Substitutions in a minibinder against a Fusarium Y3-like domain protein

The target was the glycan binding protein Y3-like domain-containing protein from Fusarium, possibly a single domain of it.

Target sequence: MKLTSFLITIGASSAAAFPNTLHKRDCHESGVTWGAEKFLALQTAQEYCDGKINRPFTTAGQYINKCVNLSSNKKMDFFLRYDSEIPADGPPHAVEKNLCTEYFHREINGCDHGGRSSYPATEGAGALTFSADPNEGNCA

Starting binder sequence: NEEPPVELTKFGVTLAVDKNLNITILDENGKELSEAEFKAAMRKRYGADVSDKDLDELLAQMEAEARAKYKEQQ

Predicted complex (target, then binder):
């Protein structure tokens, strides 16, 4: 007689059901802030999540980074990294526009000096890392 | 024959400035928004967790910019 026991549902469904409770956020604690340029940063992230920063990924650890000038002396450095394995014989993995937008907005709204958050894989998406930072100066 | 109002459009809203520097906030359809409706629209667009402090600062910044634009065009 074989007993197959899946002892899995209680802890996962009650404590860790929401996807972003398992992510790690690392906000910078000092330096340049979003300040007056926060809403331009939010708008820019939304625009870039329409194929500019969320292009399909072909292997784990690939990232796409962008720089955008927010003012004469403030820029946004931001990136998206795909952290899960992608089978070599499978299709590239894309990050959906609304998910991309939501996660960048969380970084900008949640970290006044910028930050980075990592999200574990879910059934519909691989593990991801989002970073958005306000920095002094201009993009190269 | 009053001059048409000067307008500043950013972030999906328009601030219209009259000759007395009074500001009217308009949505994309030209409907007047209260400050509370402006904040709700910004949160719908940019996240429910956008703080009142950030929204107050944004509105103040946009009002100053719109008034400056009016004065420059005079």
């Amino acid at each position: 007689m074989k007993l197959t026991s899946f002892l899995i549902t209680i802890g996962a469904s009650s404590a860790a059901a929401f996807p972003n409770t398992l992510h790690k956020r690392d906000c910078h604690e000092s330096g340049v802030t979003w300040g007056a340029e926060k809403f331009l940063a939010l708008q820019t992230a939304q625009e870039y999540c329409d194929g500019k920063i969320n292009r399909p990924f072909t292997t784990a650890g690939q990232y796409i980074n962008k720089c955008v000038n927010l003012s004469s002396n403030k820029k946004m450095d931001f990136f998206l990294r795909y952290d899960s394995e992608i089978p070599a014989d499978g299709p590239p993995h894309a990050v959906e526009k609304n998910l991309c937008t939501e996660y960048f907005h969380r970084e900008i709204n949640g970290c006044d000096h910028g930050g980075r958050s990592s999200y574990p894989a879910t059934e519909g998406a691989g593990a991801l890392t989002f970073s958005a930072d306000p920095n002094e100066g201009n993009c190269a | 024959n009053e001059e048409p109002p000067v307008e500043l459009t950013k972030f999906g809203v328009t601030l219209a400035v009259d000759k007395n520097l009074n500001i009217t906030i308009l949505d994309e359809n030209g409907k007047e928004l209260s400050e509370a409706e402006f904040k709700a629209a910004m949160r719908k667009r940019y996240g429910a967790d956008v703080s009142d402090k950030d929204l107050d600062e944004l509105l103040a910044q946009m009002e100053a910019e719109a008034r400056a634009k009016y004065k420059e065009q005079q």

No binding was measured, and all structures and outcomes below were model predictions.

The first variant changed binder aspartate 54 to asparagine and leucine 55 to alanine. Both original residues packed against target Phe39, and Asp54 also lay against target Lys38, forming a salt bridge. After these substitutions, predicted affinity was much lower, and no reliable complex emerged. Removing a charge pair and a hydrophobic contact together probably left the binder's second helix poorly anchored.

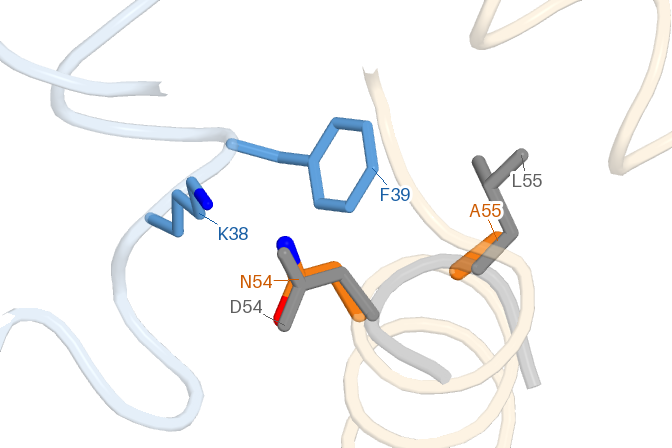
Aspartate 54 to asparagine and leucine 55 to alanine beside target Lys38 and Phe39, with old side chains gray, new ones orange and target residues blue. Here and below, any dashes link polar atoms that lie close in one sampled model; some don't hold up in repeat predictions, and the text doesn't count them.

Binder phenylalanine 11 was changed to threonine and leucine 58 to phenylalanine. Phe11 had reached from a loop to target Phe39, Leu40 and Gln43, while Leu58 met Phe39. In the model, the pair rendered the binder far less sticky, without a dependable pose. Threonine may have been too small to cover that patch, or the ring at 58 too bulky.

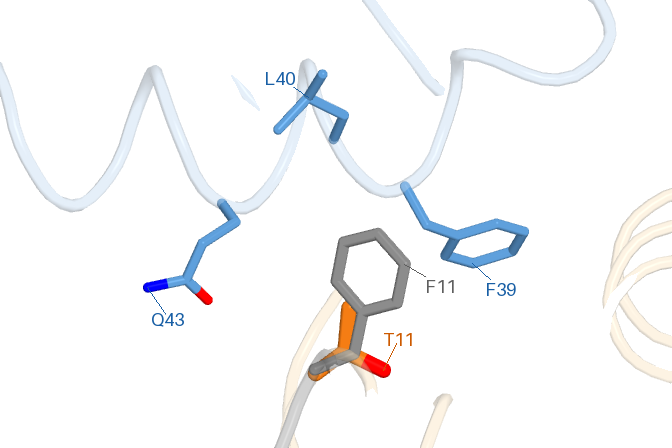
Phenylalanine 11 to threonine, with target Phe39, Leu40 and Gln43.

Binder glycine 47, which grazed target Asn109, became lysine, and leucine 55, against target Phe39, became glutamine. Predicted engagement of the target waned. Lys47 made a backbone hydrogen bond to Asn109 and Gln55 still met Phe39, but the binder shifted toward target Gly35 and Ala36. Binder Asp49 lost its hydrogen bond to Asn109, and Asp54 lost its salt bridge and Phe39 contact, which apparently outweighed the gains.

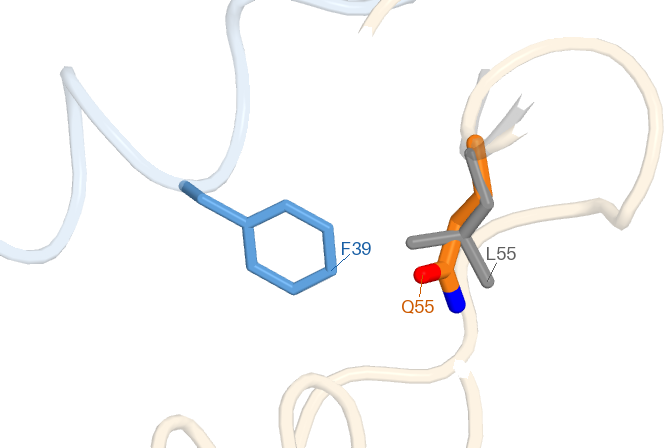
Leucine 55 to glutamine near target Phe39, with the old binder laid onto the new pose.

In the binder loop between the helices, alanine 48 was changed to glutamate and valine 50 to leucine. Ala48 had no lasting target contact, and Val50 rested on target Phe39. Given these substitutions, the model expected improved binding, and the variant became the parent sequence. Leu50 reached both Phe39 and target Asn109, and binder Asp49 now packed against Asn109, while Glu48 stayed free. The longer leucine plausibly filled a gap, although it was not tested alone.

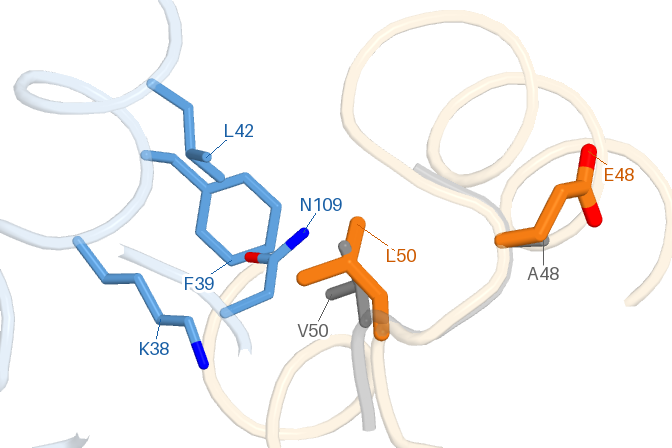
Valine 50 to leucine and alanine 48 to glutamate, with target Lys38, Phe39, Leu42 and Asn109.

Binder tyrosine 46 was changed to arginine and aspartate 54 to glutamate. Tyr46 lay against target Phe39, Leu42 and Gln43, with a backbone hydrogen bond to Asn109, and Asp54 met target Lys38 and Phe39. The prediction was a large regression from the parent sequence, with no credible bound arrangement. A flexible, charged arginine was probably a poor replacement for a ring on this partly hydrophobic surface.

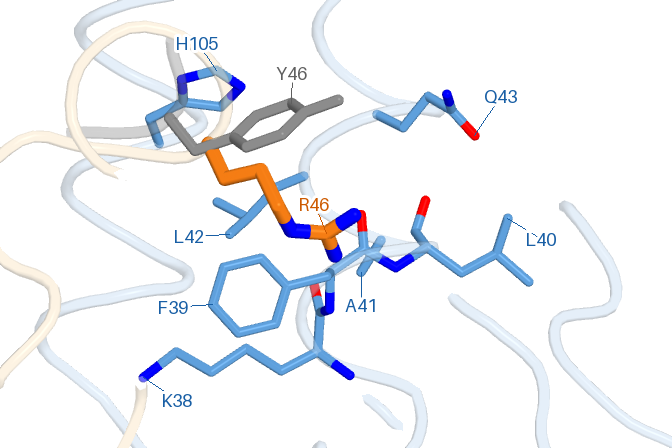
Tyrosine 46 to arginine, overlaid on the parent pose, with target Phe39, Leu42, Gln43 and His105.

The same binder positions were then changed from tyrosine 46 to phenylalanine and, again, aspartate 54 to glutamate. After these substitutions, computed affinity was lower. Phe46 preserved the tyrosine's contacts, and Glu54 kept the salt bridge but lost its packing. Binder Arg45 gained a hydrogen bond to target Gln43, while Asp49 and Leu50 let go of target Asn109. Since the preceding variant also carried Glu54, a ring at 46 appeared better tolerated than arginine.

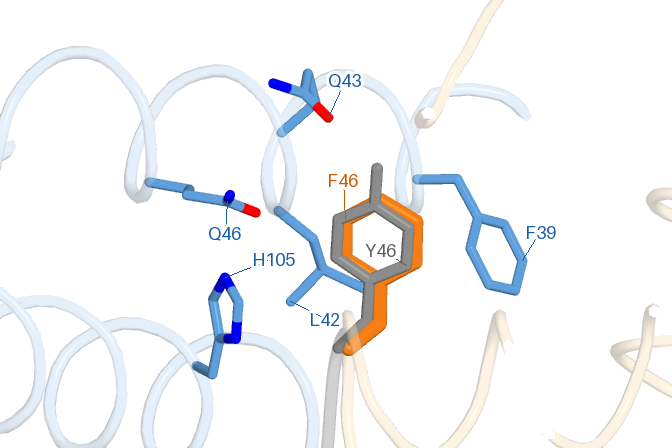
Tyrosine 46 to phenylalanine, with target Phe39, Leu42, Gln43, Gln46 and His105.

Binder phenylalanine 11, against target Phe39, Leu40 and Gln43, became tyrosine, and leucine 58, against Phe39, became glycine. The pair rendered the modelled binder stickier, and both were carried forward. Tyr11 kept the ring contacts and added a hydrogen bond to the Leu40 backbone, while Gly58 only brushed target Ala36 and Phe39. Binder Phe38 and Met42 took over packing on Phe39 from Tyr46, Leu50 and Asp54, and binder Arg45 hydrogen-bonded to Gln43. The new hydroxyl, the room left by glycine, or both may have helped.

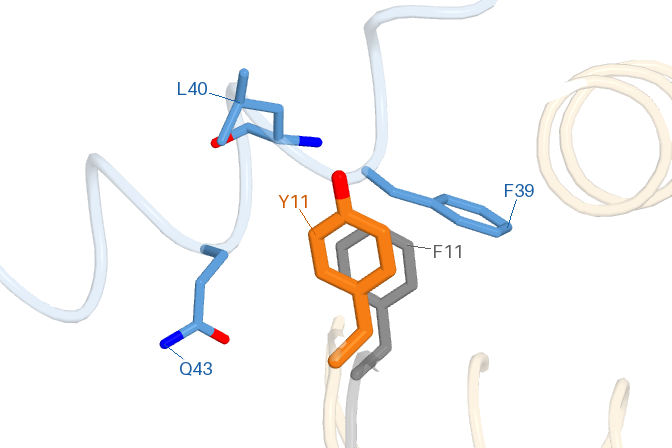
Phenylalanine 11 to tyrosine, with target Phe39, Leu40 and Gln43.

In the binder's second helix, glutamate 57 was changed to valine and glutamate 63 to lysine. Glu57 had skimmed target Gly35 and Ala36, and Glu63 had no stable contact. Predicted engagement intensified greatly, and this variant became the parent sequence. Val57 packed against Ala36, while Lys63 stayed clear of the target. A compact hydrophobic group likely suited the alanine better than a carboxylate, though the altered overall charge could also have contributed.

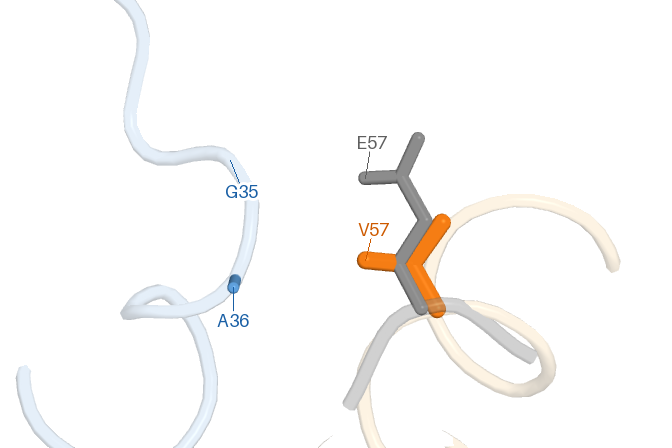
Glutamate 57 to valine, with target Gly35 and Ala36.

Binder phenylalanine 38 was changed to leucine and aspartate 54 to valine. Phe38 lay against target Phe39, and Asp54 paired with target Lys38 while sitting near the like-charged target Asp112. Given these substitutions, the model expected sharply diminished binding and could not place the binder reliably. Any relief of repulsion from Asp112 apparently failed to offset the loss of the salt bridge and an aromatic contact.

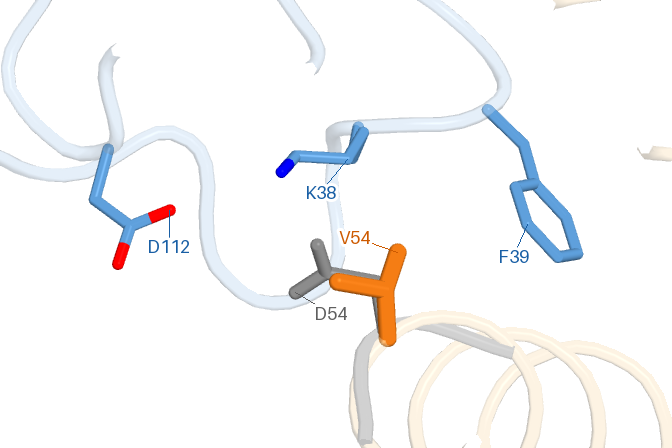
Aspartate 54 to valine, overlaid on the parent pose, with target Lys38, Phe39 and Asp112.

Binder glutamate 48, which had no persistent contact, became aspartate, and leucine 50, now against target Leu42 and Asn109, became phenylalanine. The computed result fell far below the parent sequence, with the pose left uncertain. The rigid ring may have overfilled the space that leucine occupied, although an effect of Asp48 on the loop was not excluded.

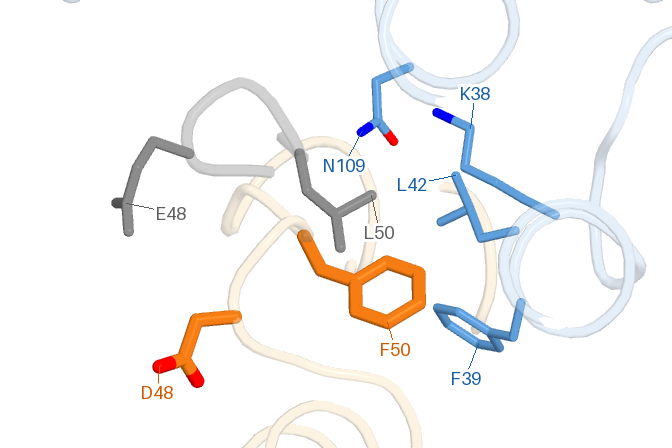
Leucine 50 to phenylalanine and glutamate 48 to aspartate, with target Lys38, Phe39, Leu42 and Asn109.

Binder tyrosine 11 was changed to isoleucine and tyrosine 46 to histidine. Tyr11 covered target Phe39, Leu40 and Gln43. Tyr46 by now packed against target Leu42, Gln43 and His105 and hydrogen-bonded to Gln43 and, through its backbone, Asn109. After these substitutions, predicted affinity was far lower, and no trustworthy complex formed. Both replacements were smaller and probably could not span the same surfaces.

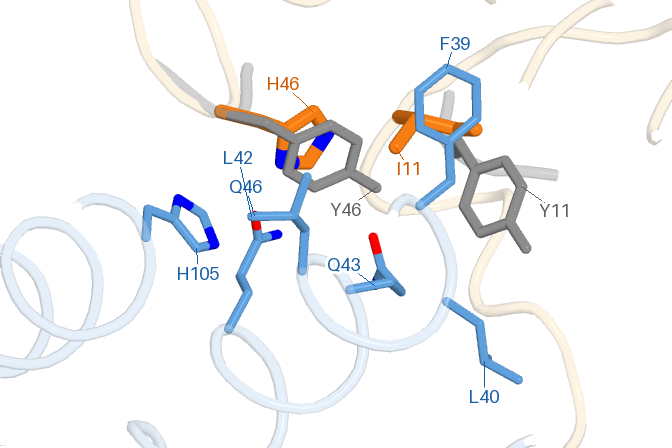
Tyrosine 46 to histidine and tyrosine 11 to isoleucine, overlaid on the parent pose, with target Phe39, Leu40, Leu42, Gln43 and His105.

Binder leucine 50 to phenylalanine was next combined with glycine 58 to leucine. Leu50 met target Leu42 and Asn109, and Gly58 lay just within reach of target Phe39. These substitutions rendered the modelled binder much less sticky and its placement unresolved. A second loss with Phe50 supported crowding there. Leucine had fitted at 58 in earlier designs, but might now have clashed with the rearranged packing around Phe39.

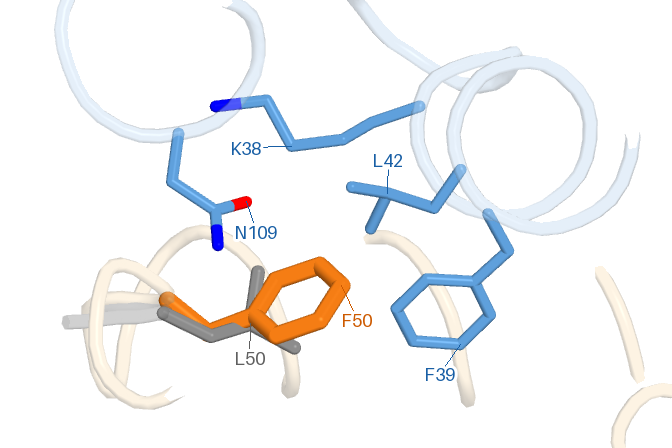
Leucine 50 to phenylalanine, overlaid on the parent pose, with target Lys38, Phe39, Leu42 and Asn109.

Binder methionine 42, against target Phe39, became aspartate, and tyrosine 46, with its contacts to target Leu42, Gln43, His105 and Asn109, again became histidine. Predicted engagement waned steeply, leaving no convincing pose. Burying a carboxylate against a phenyl ring is generally costly, and histidine may again have been too short.

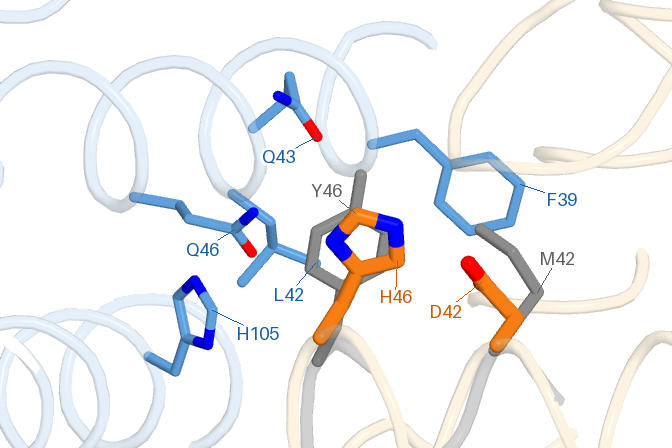
Tyrosine 46 to histidine and methionine 42 to aspartate, overlaid on the parent pose, with target Phe39, Leu42, Gln43 and His105.

Binder leucine 50 was changed to tyrosine and leucine 55 to glutamate. The former had touched target Leu42 and Asn109, and the latter target Phe39. Given this pair, the model expected greatly diminished binding and settled on no clear complex. The result was consistent with limited room for a ring at 50 and with a penalty for charge beside Phe39.

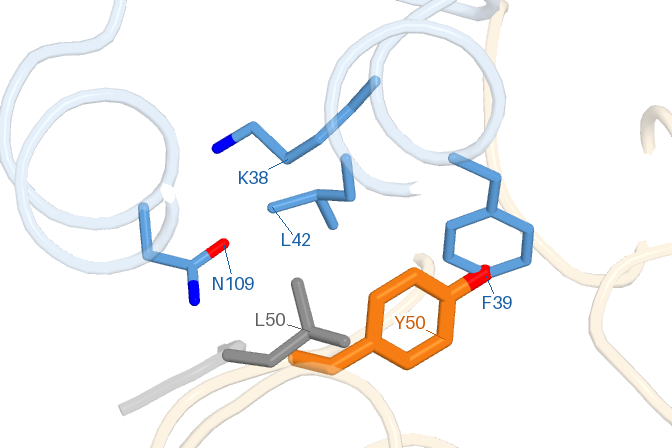
Leucine 50 to tyrosine, overlaid on the parent pose, with target Lys38, Phe39, Leu42 and Asn109.

Binder arginine 45 and tyrosine 46 were each changed to phenylalanine. Arg45 lightly touched target Gln43, Gln46 and His105, while Tyr46 packed beside it and hydrogen-bonded to Gln43. The prediction was a severe regression from the parent sequence, without a reliable pose. Phe46 had retained a pose in an earlier background, so the larger loss may have reflected the hydrogen bond Tyr46 had since acquired, or a poor fit of Phe45 among polar residues.

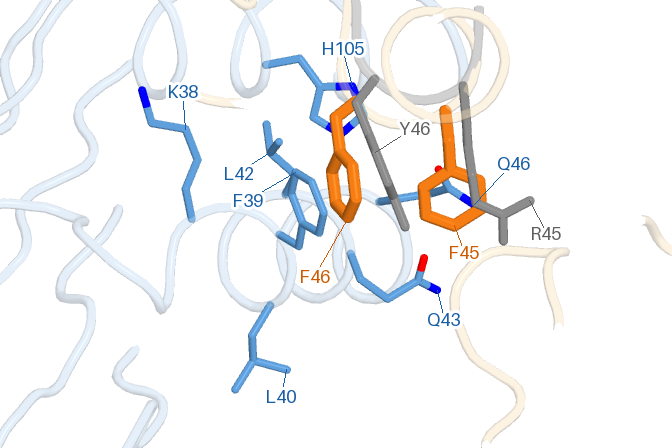
Tyrosine 46 and arginine 45 to phenylalanine, overlaid on the parent pose, with target Leu42, Gln43, Gln46 and His105.

Binder methionine 42 was changed to valine and leucine 55 to tyrosine, both at positions that packed against target Phe39. After these substitutions, computed affinity was much lower, and the binder's position was undetermined. Valine may have fallen short of the ring while tyrosine crowded it, suggesting that shape mattered as well as hydrophobicity.

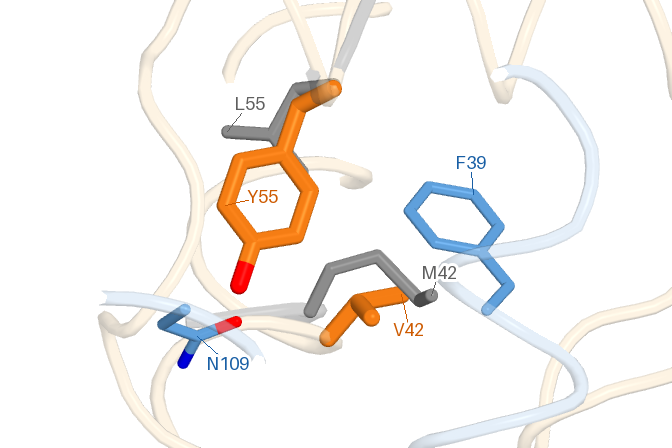
Leucine 55 to tyrosine and methionine 42 to valine, overlaid on the parent pose, with target Phe39 and Asn109.

Binder arginine 45, at the fringe of target Gln43, Gln46 and His105, became glutamine, and glycine 58, grazing target Phe39, became alanine. In the model, the pair rendered the binder far less sticky. Gln45 still brushed Gln46 and His105, and binder Ala58 and Leu50 packed against Phe39. However, binder Phe38 left Phe39, Tyr46 lost its hydrogen bond to Gln43, and Asp49 stopped packing on target Asn109. Even a methyl group at 58 may have disturbed the fit, but these modest changes did not fully explain so large a drop.

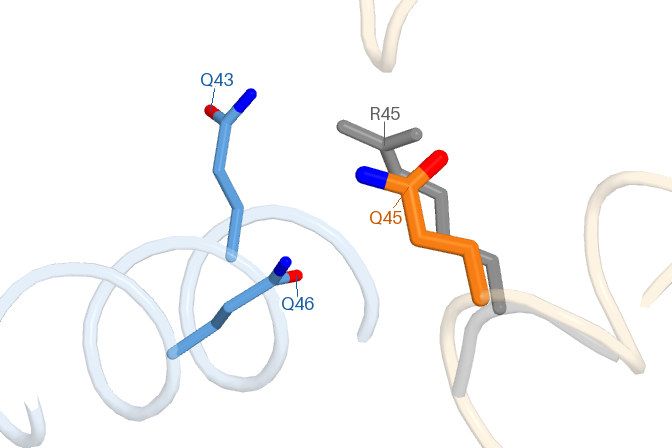
Arginine 45 to glutamine, with target Gln43 and Gln46.

The best design was the variant that introduced Val57 and Lys63, which also inherited Tyr11, Glu48, Leu50 and Gly58. It was predicted to bind far better than the starting binder, with a confidently modelled interface.

Final binder sequence: NEEPPVELTKYGVTLAVDKNLNITILDENGKELSEAEFKAAMRKRYGEDLSDKDLDVGLAQMKAEARAKYKEQQ

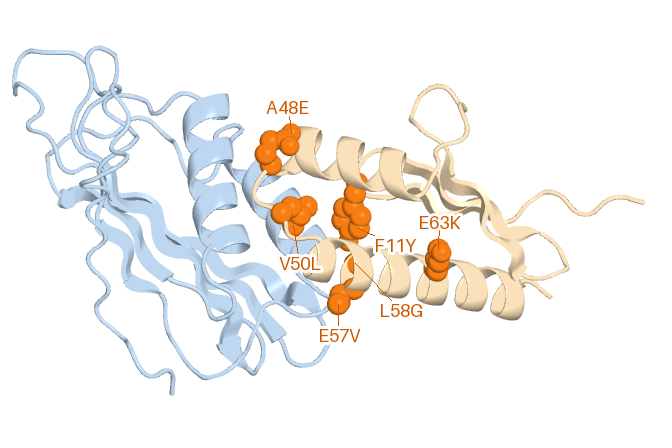
The final complex, with the target pale blue, the binder pale orange and side chains differing from the start as orange spheres.

Overall, the predictions favored a binder that enclosed target Phe39 with well-fitted hydrophobic side chains, here Tyr11, Phe38, Met42, Leu55 and Met62. A large ring was preferred at binder position 11, although the tyrosine's hydrogen bond to target Leu40 was absent from the final model. Binder Tyr46 supplied both packing and hydrogen bonding across target Leu42, Gln43, His105 and Asn109, with Asp49 and Leu50 also holding Asn109. At the other edge, the predictions favored binder Asp54 opposite target Lys38, a small hydrophobic residue at 57 joining Gln61 against target Ala36, and glycine at 58 in this packing.

Because substitutions came in pairs, these preferences remained inferences. The predictions argued against replacing binder Tyr46, Asp54 or Leu55, placing a smaller nonaromatic residue at 11 or a ring at 50, refilling position 58, and putting negative charge against target Phe39.